Interviewer: This site on a BON domain-containing protein from Bacteroidota is largely helical, and it mixes exposed greasy side chains with charges of both signs. How does an antibody Fv cover the greasy parts while giving the charges partners? Here is the starting material.

Target: MKGKIKIKVLEHLDKKWMNCFEGMEISYEGNNTILSGDIKDEAHLHGILNQIRDLNLKIISLNPSEK

Starting design: VH: EVHLQQSGPELVKPGASVKMSCKTSGYTFDDAQIHWMKQSHGKSLEWIGGIAPAFGRTTYNQKFKVRATLTVGRSSSTAYMDLRSLTSEDSAVYYCVRRQYLGGKFSSVWGAGTTVTVSS VL: DIVLTQSPGSLTVSLGQRATISCRASESLTDYGDNALHWYQQKPGQSPKLLIYRASNLEFGIPARFNGSGSGTDFALTINPVEADDVATYFCQQLLQQPKTFGGGTKLEIK

Predicted complex (target, then binder):
């Protein structure tokens, strides 16, 4: 997958976490965190997903973005 | 080159606590997670927990959560595991493991292990 | 907990033959097109070493005779041809959900 994407994560993450997720910005929807950014390639996406899993965070959704 | 130097063996009595260390080199400490694994003699591996040093975020296997505490010394690039209320079932080799996800590449580098022996 | 069942528990092969080790998960390890299943080698007296990550990707420095395959619940590690240096115990591990579980291991021996 390549292009603009939003990943919704179940938790409110402090904005200091932005650097943990290569190329992503943090915003919020209620008590949940939205990671938004441009995905370069499949490897970039999978790196972010595995980082989320290793931090014991739950992915609510992963969708293309019109950003 | 990534290297994880684990502290030496521990011989302790039941009920004691042990704090092991894992000094890292060859990479930027804040860029990767440190995870801890237990291997009892002749057995498979169990995941104890992990820590992301930059944020202090920890995650634990519920089996170990009450007795294990993961911390870091960021200035010394060292990860620690404090294991409390030890029993004979805690006799094992404990590994620290550096995990990193960069450019889609998963990397897992293991220390040589710290042997803990609990004897009465 | 996700249970990983490895088979066989032990395997004896001749030099130059193919060895295949199975890892079956109690739940799918495929999520968003990624396989959260990894393979480790543990030689006698040593700590584990990463061989294969995300089911099919060779770690740096691992010989091409190691091959990982599979998706969903069924994964395999193939060693072809088997060499003397491959005497070890092999473990699969899932990193999809907590607790991060391992398979029971498969001991490879040369006859």
């Amino acid at each position: 997958m390549k292009g603009k994407i939003k990943i919704k994560v179940l938790e409110h993450l402090d904005k200091k976490w932005m650097n943990c997720f290569e190329g992503m910005e943090i915003s919020y929807e209620g008590n949940n965190t939205i990671l938004s950014g441009d995905i370069k390639d499949e490897a970039h996406l999978h790196g972010i997903l595995n980082q989320i899993r290793d931090l014991n965070l739950k992915i609510i959704s992963l969708n293309p973005s019109e950003k | 080159e990534v290297h994880l130097q684990q502290s030496g063996p521990e011989l302790v009595k039941p009920g004691a606590s042990v704090k092991m260390s894992c000094k890292t080199s060859g990479y930027t400490f804040d860029d990767a997670q440190i995870h801890w694994m237990k291997q009892s003699h002749g057995k498979s591996l169990e995941w104890i927990g992990g820590i992301a040093p930059a944020f202090g975020r920890t995650t634990y296997n519920q089996k170990f959560k009450v007795r294990a505490t993961l911390t870091v010394g960021r200035s010394s690039s060292t990860a620690y595991m404090d294991l409390r209320s030890l029993t004979s079932e805690d006799s094992a080799v404990y590994y620290c493991v550096r995990r990193q996800y960069l450019g889609g590449k998963f990397s897992s580098v293991w220390g040589a292990g710290t042997t803990v022996t609990v004897s009465s | 907990d996700i249970v990983l069942t490895q088979s066989p528990g032990s395997l004896t092969v001749s030099l130059g033959q193919r060895a295949t080790i199975s890892c079956r998960a109690s739940e799918s390890l495929t999520d968003y097109g990624d396989n959260a299943l990894h393979w480790y080698q543990q030689k006698p007296g040593q700590s584990p070493k990463l061989l294969i990550y995300r089911a099919s990707n060779l770690e740096f420095g691992i010989p091409a005779r190691f091959n990982g395959s599979g998706s969903g619940t069924d994964f395999a590690l193939t060693i072809n041809p088997v060499e003397a240096d491959d005497v070890a115990t092999y473990f699969c591990q899932q990193l999809l959900q907590q607790p991060k579980t391992f398979g029971g291991g498969t001991k490879l021996e040369i006859k």

Designer: Every structure here is computed, and every change in binding is a prediction rather than a measurement. Numbering runs sequentially along each chain. Antibody residues carry VH or VL, and unlabelled residues are the target's.

At the start, VH CDR-H2 lies against K16, W17 and C20. VH R99 pairs with D54, VL D31 and VL D34 pair with R53, and VL Y32 rests on L49, I59 and L62.

Interviewer: VH H35, in CDR-H1, only grazes D54. What does VH H35Y do?

Designer: Predicted affinity is about the same. The tyrosine hydrogen-bonds to the side chain and backbone of D54, but that residue already has partners, so another may add little. The edit is dropped.

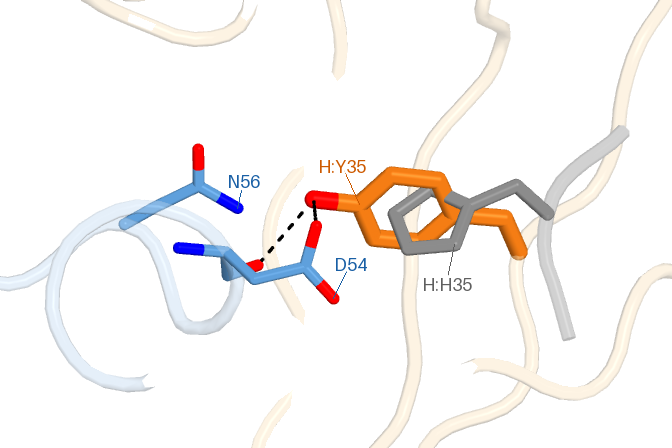
VH H35Y beside D54 and N56, with the old side chain gray, the new one orange and target residues blue. In every panel, a dashed line is a polar contact in that particular model; the text counts only contacts that most of the models share.

Interviewer: What about VH F55E, VL D34T and VL L96P together? VH F55 covers K16, W17 and C20, VL D34 touches H46, N50 and R53, and VL L96 leans on R53.

Designer: This variant is expected to be a weaker binder. The glutamate sits near the like charge of D14, the threonine keeps only H46, and the proline hardly reaches R53. Repulsion and the lost salt bridge are plausible causes, though neither is isolated.

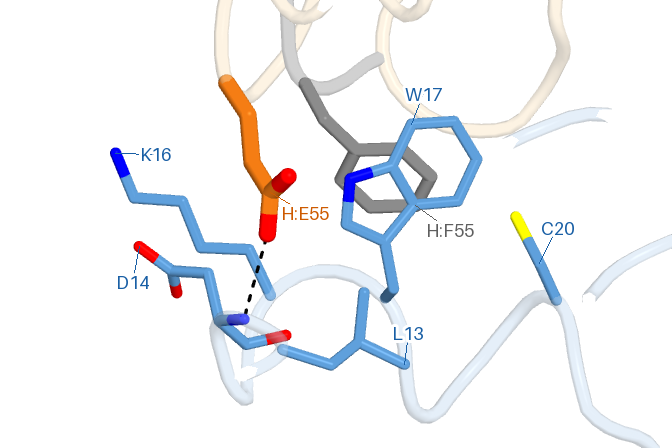
VH F55E with D14, K16, W17 and C20.

Interviewer: Another variant combines VH R57F with VH Y101S and VH G103I in CDR-H3. The arginine pairs with E11 and contacts W17 and L55 through L57, the tyrosine spans G47, N50, Q51 and D54, and the glycine brushes E22.

Designer: It is far less likely to bind, by the model, and has no dependable placement on the target. Replacing two well-connected side chains at once probably removes too much.

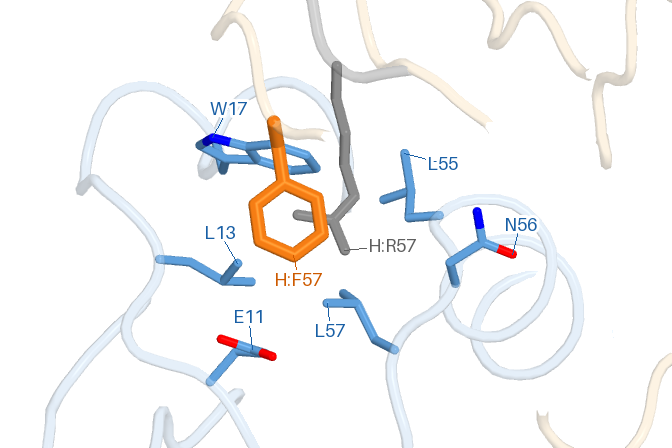
VH R57F with E11, W17, L55, N56 and L57.

Interviewer: VL R54, in CDR-L2, skims H46 and N50. How does VL R54Y fare?

Designer: It is predicted to diminish binding. The ring settles against both and hydrogen-bonds to N50, but VH Q33 loses its packing on D54 and VH T59 leaves N56. The local gain may shift the fit elsewhere.

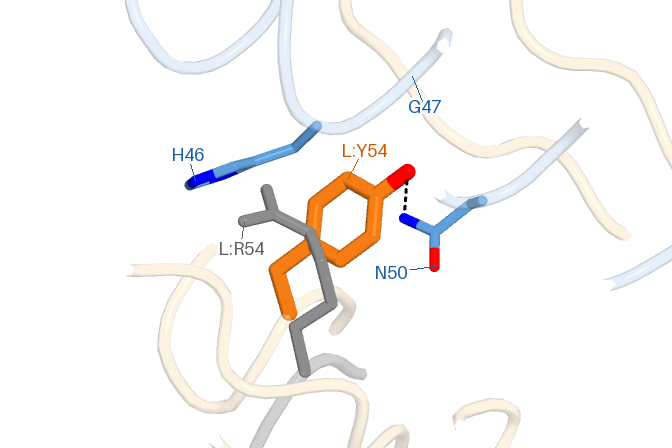
VL R54Y with H46, G47 and N50.

Interviewer: And VH A52F, where the CDR-H2 alanine just reaches L55?

Designer: Predicted affinity is higher, and this becomes the working design. The ring meets W17, D54 and L55, and VH Q33 gains a hydrogen bond to D54. Filling space beside a hydrophobic patch seems to outweigh the contacts lost at N56 and L57.

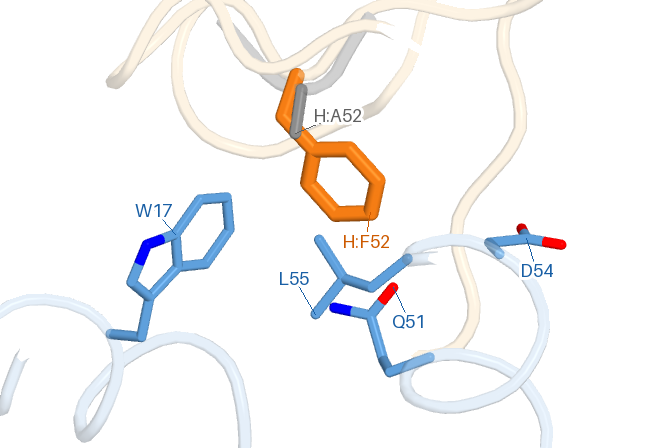
VH A52F with W17, Q51, D54 and L55.

Interviewer: VH Q33 now hydrogen-bonds to Q51 and D54. What happens with VH Q33G?

Designer: The edit is predicted to be tolerated, with no gain, and is not kept. Glycine makes no lasting contact, but VH H35 picks up a hydrogen bond to D54, which may compensate.

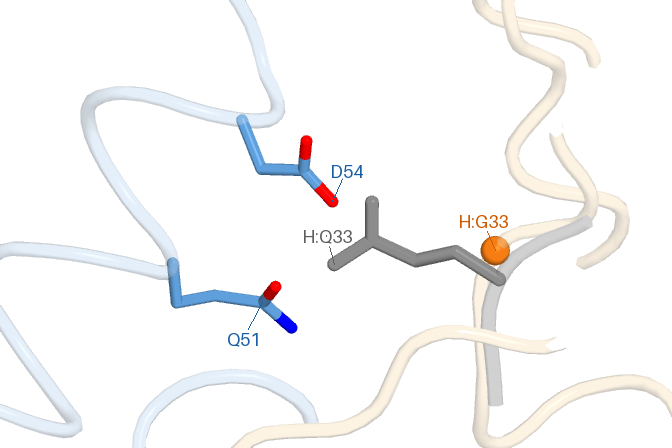
VH Q33G with Q51 and D54.

Interviewer: In CDR-H3, VH Q100 has no steady contact and VH L102 grazes E22. What of VH Q100D with VH L102Y?

Designer: The pair is predicted to boost binding, and both join the working design. The tyrosine lies against E22, VH F52 reaches C20, and the aspartate stays off the target. The larger ring may extend the interface, but an effect of the aspartate on the loop is also possible.

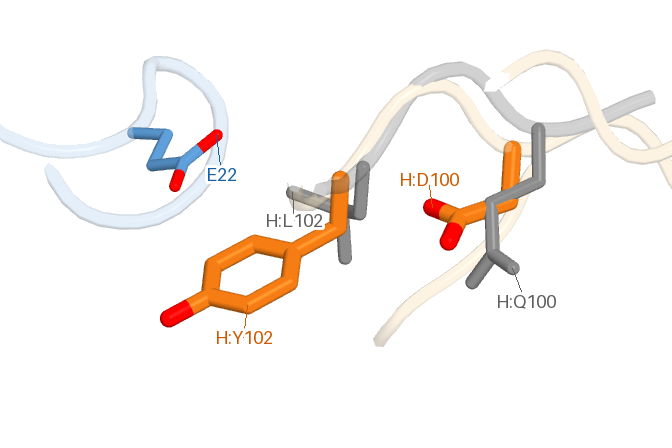
VH L102Y and VH Q100D, with E22.

Interviewer: VH F55 now rests on K16 and W17, and VL D31, in CDR-L1, pairs with R53. Suppose we take VH F55P and VL D31E.

Designer: That is predicted to be severely damaging, and no reliable complex emerges. Either a stiffened CDR-H2 or the longer acid could be responsible.

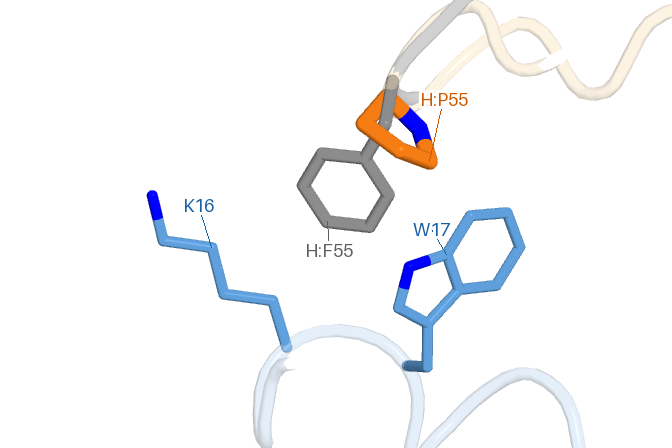
VH F55P with K16 and W17, the variant laid onto the earlier design's pose.

Interviewer: What about VH F55P alone, replacing that same ring on K16 and W17?

Designer: Predicted affinity is again far lower, with no settled pose. Proline by itself is enough in this background, perhaps because it restricts the backbone while offering less surface.

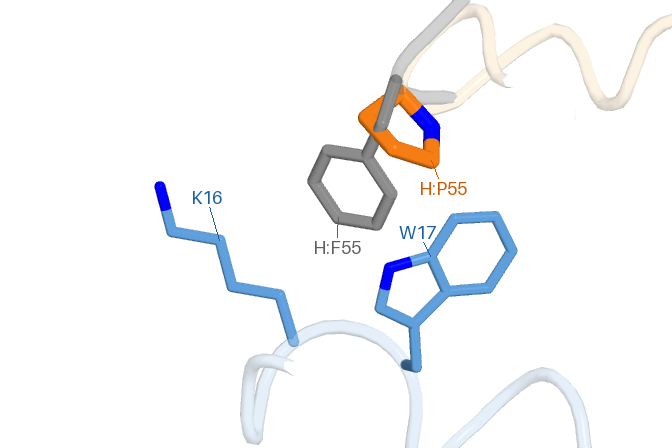
VH F55P alone with K16 and W17, superposed on the earlier design's pose.

Interviewer: Take VH F55M at that spot, together with VL Y32V, whose tyrosine covers L49, I59 and L62.

Designer: Predicted binding barely moves, so the working design stands. Methionine keeps K16 and W17, suggesting that an aromatic ring is optional. Valine holds only L49, at little apparent cost in this pair.

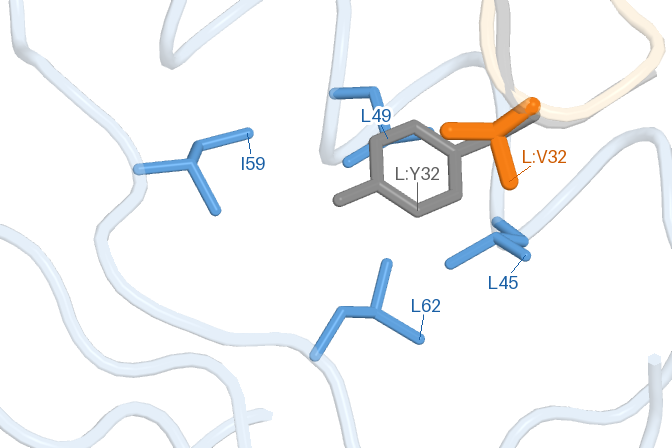
VL Y32V with L45, L49, I59 and L62.

Interviewer: Now VH F55P comes with VL A36V and VL L95A. The phenylalanine sits on K16 and W17, and both VL residues only brush R53.

Designer: This combination is predicted to be advantageous, and all three edits are carried forward. Proline lies on W17 and C20, the new VL side chains touch lightly around R53, and VL D34 gains a hydrogen bond to N50. The contacts do not explain the reversal. One or both VL edits may adjust the docking so that proline fits.

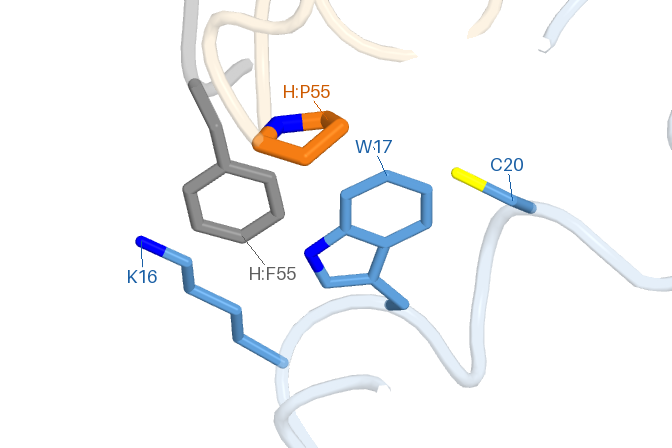
VH F55P with K16, W17 and C20.

Interviewer: What follows from VH G56D, VL D31E and VL K100L? The glycine has no steady contact, VL D31 holds R53 by a salt bridge and a backbone hydrogen bond, and the CDR-L3 lysine pairs with D54.

Designer: The variant is about as likely to bind, by the model, and is set aside. The new aspartate grazes W17, glutamate keeps the salt bridge, and leucine lets go of D54, whose other partners may suffice.

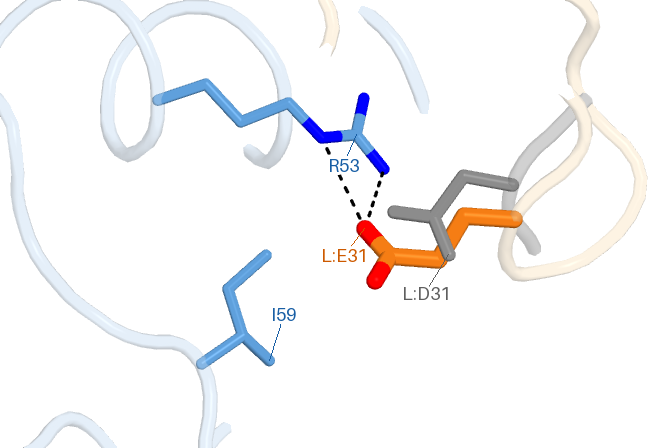
VL D31E with R53 and I59.

Interviewer: And VL D31E by itself, at that same R53 contact?

Designer: Predicted affinity is essentially unchanged, and aspartate stays. The bridge to R53 survives, while the backbone hydrogen bond and the VH R99 bridge to D54 go. Charge seems to matter more here than length.

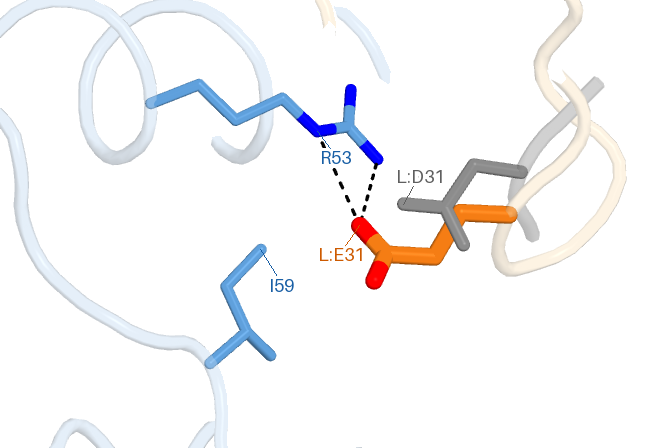
VL D31E alone, with R53 and I59.

Interviewer: VH P55 sits on W17 and C20, and VL Y32 on L49, I59 and L62. How about VH P55N with VL Y32R?

Designer: It is expected to be a much weaker binder, with no trustworthy pose. Both edits put polar groups against hydrophobic patches, and the arginine may also repel R53. Their shares cannot be separated.

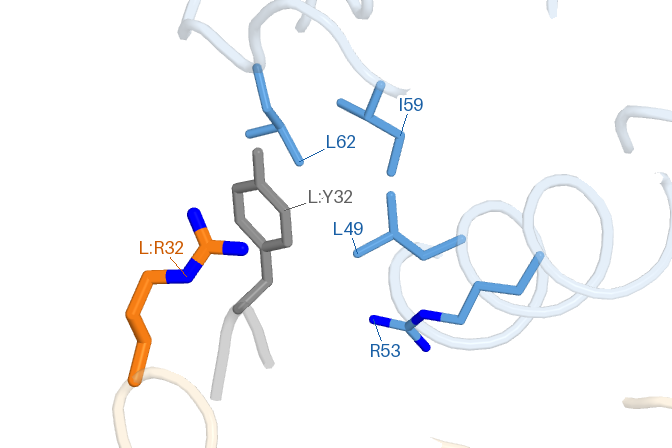
VL Y32R with L49, R53, I59 and L62, the variant laid onto the earlier design's pose.

Interviewer: Consider VH T28N, VH G56D and VL D31E. Of the old residues, only VL D31 has a steady contact, with R53.

Designer: These are predicted to be neutral and are not retained. Both VH positions stay off the target, and glutamate still pairs with R53. VL Y32 gains I60 and S61, perhaps offsetting the lost VH R99 bridge to D54.

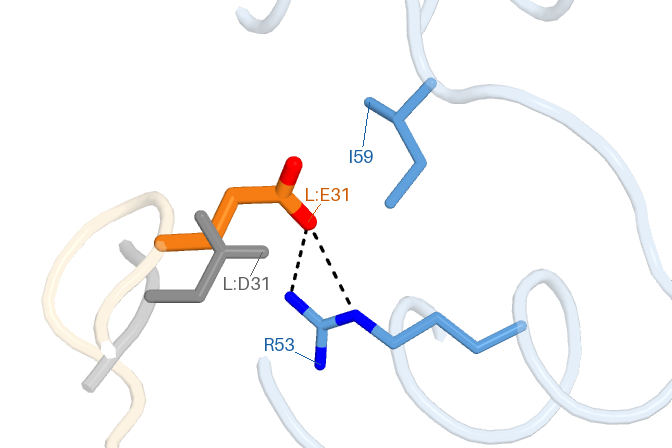
VL D31E in the three-edit variant, with R53 and I59.

Interviewer: What about VH Q33N, VH R57L and VL V36Y? The glutamine bonds to Q51 and D54, the arginine holds E11, W17, L55 and N56, and the valine skims N50 and R53.

Designer: Predicted affinity falls sharply. Asparagine keeps only Q51, and leucine only W17. Tyrosine reaches H46, L49 and N50, but VL D34 loses its bonds to N50 and R53, and VH R99 its bridge to D54. Added bulk and the missing arginine may both disrupt the polar network.

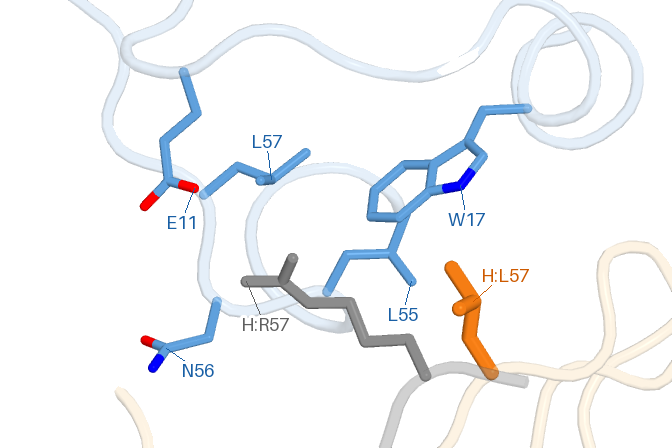
VH R57L with E11, W17, L55, N56 and L57.

Interviewer: And VH P55I with VL L96E? The proline contacts W17 and C20, and the CDR-L3 leucine leans on R53.

Designer: The pair is predicted to be tolerated without benefit, and is left out. Isoleucine covers K16, W17 and C20, as might suit a nonpolar side chain. The glutamate scarcely touches R53, so a nearby opposite charge does not guarantee a salt bridge.

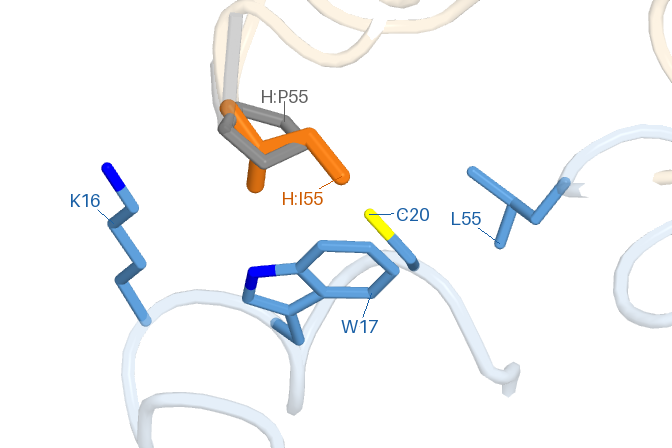
VH P55I with K16, W17, C20 and L55.

Interviewer: Which design comes out best?

Designer: The one carrying VH A52F, VH F55P, VH Q100D, VH L102Y, VL A36V and VL L95A. Its modelled interface is confident, and it is expected to be a far stronger binder than the start.

Final design: VH: EVHLQQSGPELVKPGASVKMSCKTSGYTFDDAQIHWMKQSHGKSLEWIGGIFPAPGRTTYNQKFKVRATLTVGRSSSTAYMDLRSLTSEDSAVYYCVRRDYYGGKFSSVWGAGTTVTVSS VL: DIVLTQSPGSLTVSLGQRATISCRASESLTDYGDNVLHWYQQKPGQSPKLLIYRASNLEFGIPARFNGSGSGTDFALTINPVEADDVATYFCQQALQQPKTFGGGTKLEIK

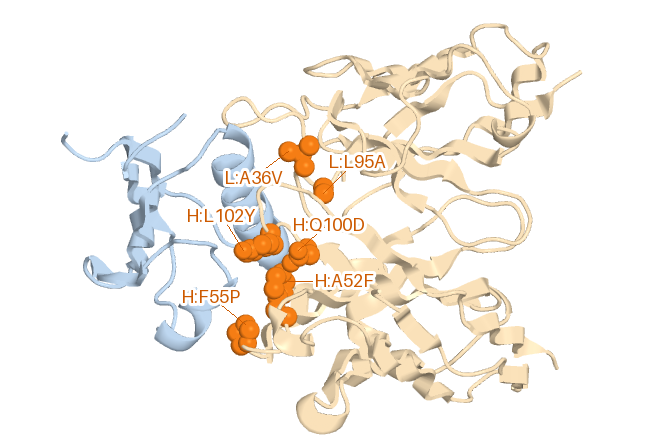
The final complex, target pale blue and binder pale orange, with side chains that differ from the start as orange spheres.

Interviewer: So what does this target want?

Designer: The predictions favor nonpolar cover around W17, C20 and L55, from a ring at VH 52 and a hydrophobic residue at VH 55. Proline succeeds there only in the company of the VL 36 and VL 95 edits. They favor acids at VL 31 and VL 34 facing R53, tyrosines at VH 101 along the helix and VH 102 against E22, and tyrosine or valine at VL 32 over L49. Arginine at VH 57, reaching E11, looks worth keeping, although it is never replaced alone. D54 sits among polar partners, including VH R99, and some appear dispensable.

The predictions disfavor tyrosine at VL 54 and, on the evidence of combined edits, polar side chains on the hydrophobic patches and bulk at VL 36. Extra hydrogen bonds alone bring no expected gain in the variants that add a tyrosine at VH 35 or VL 54.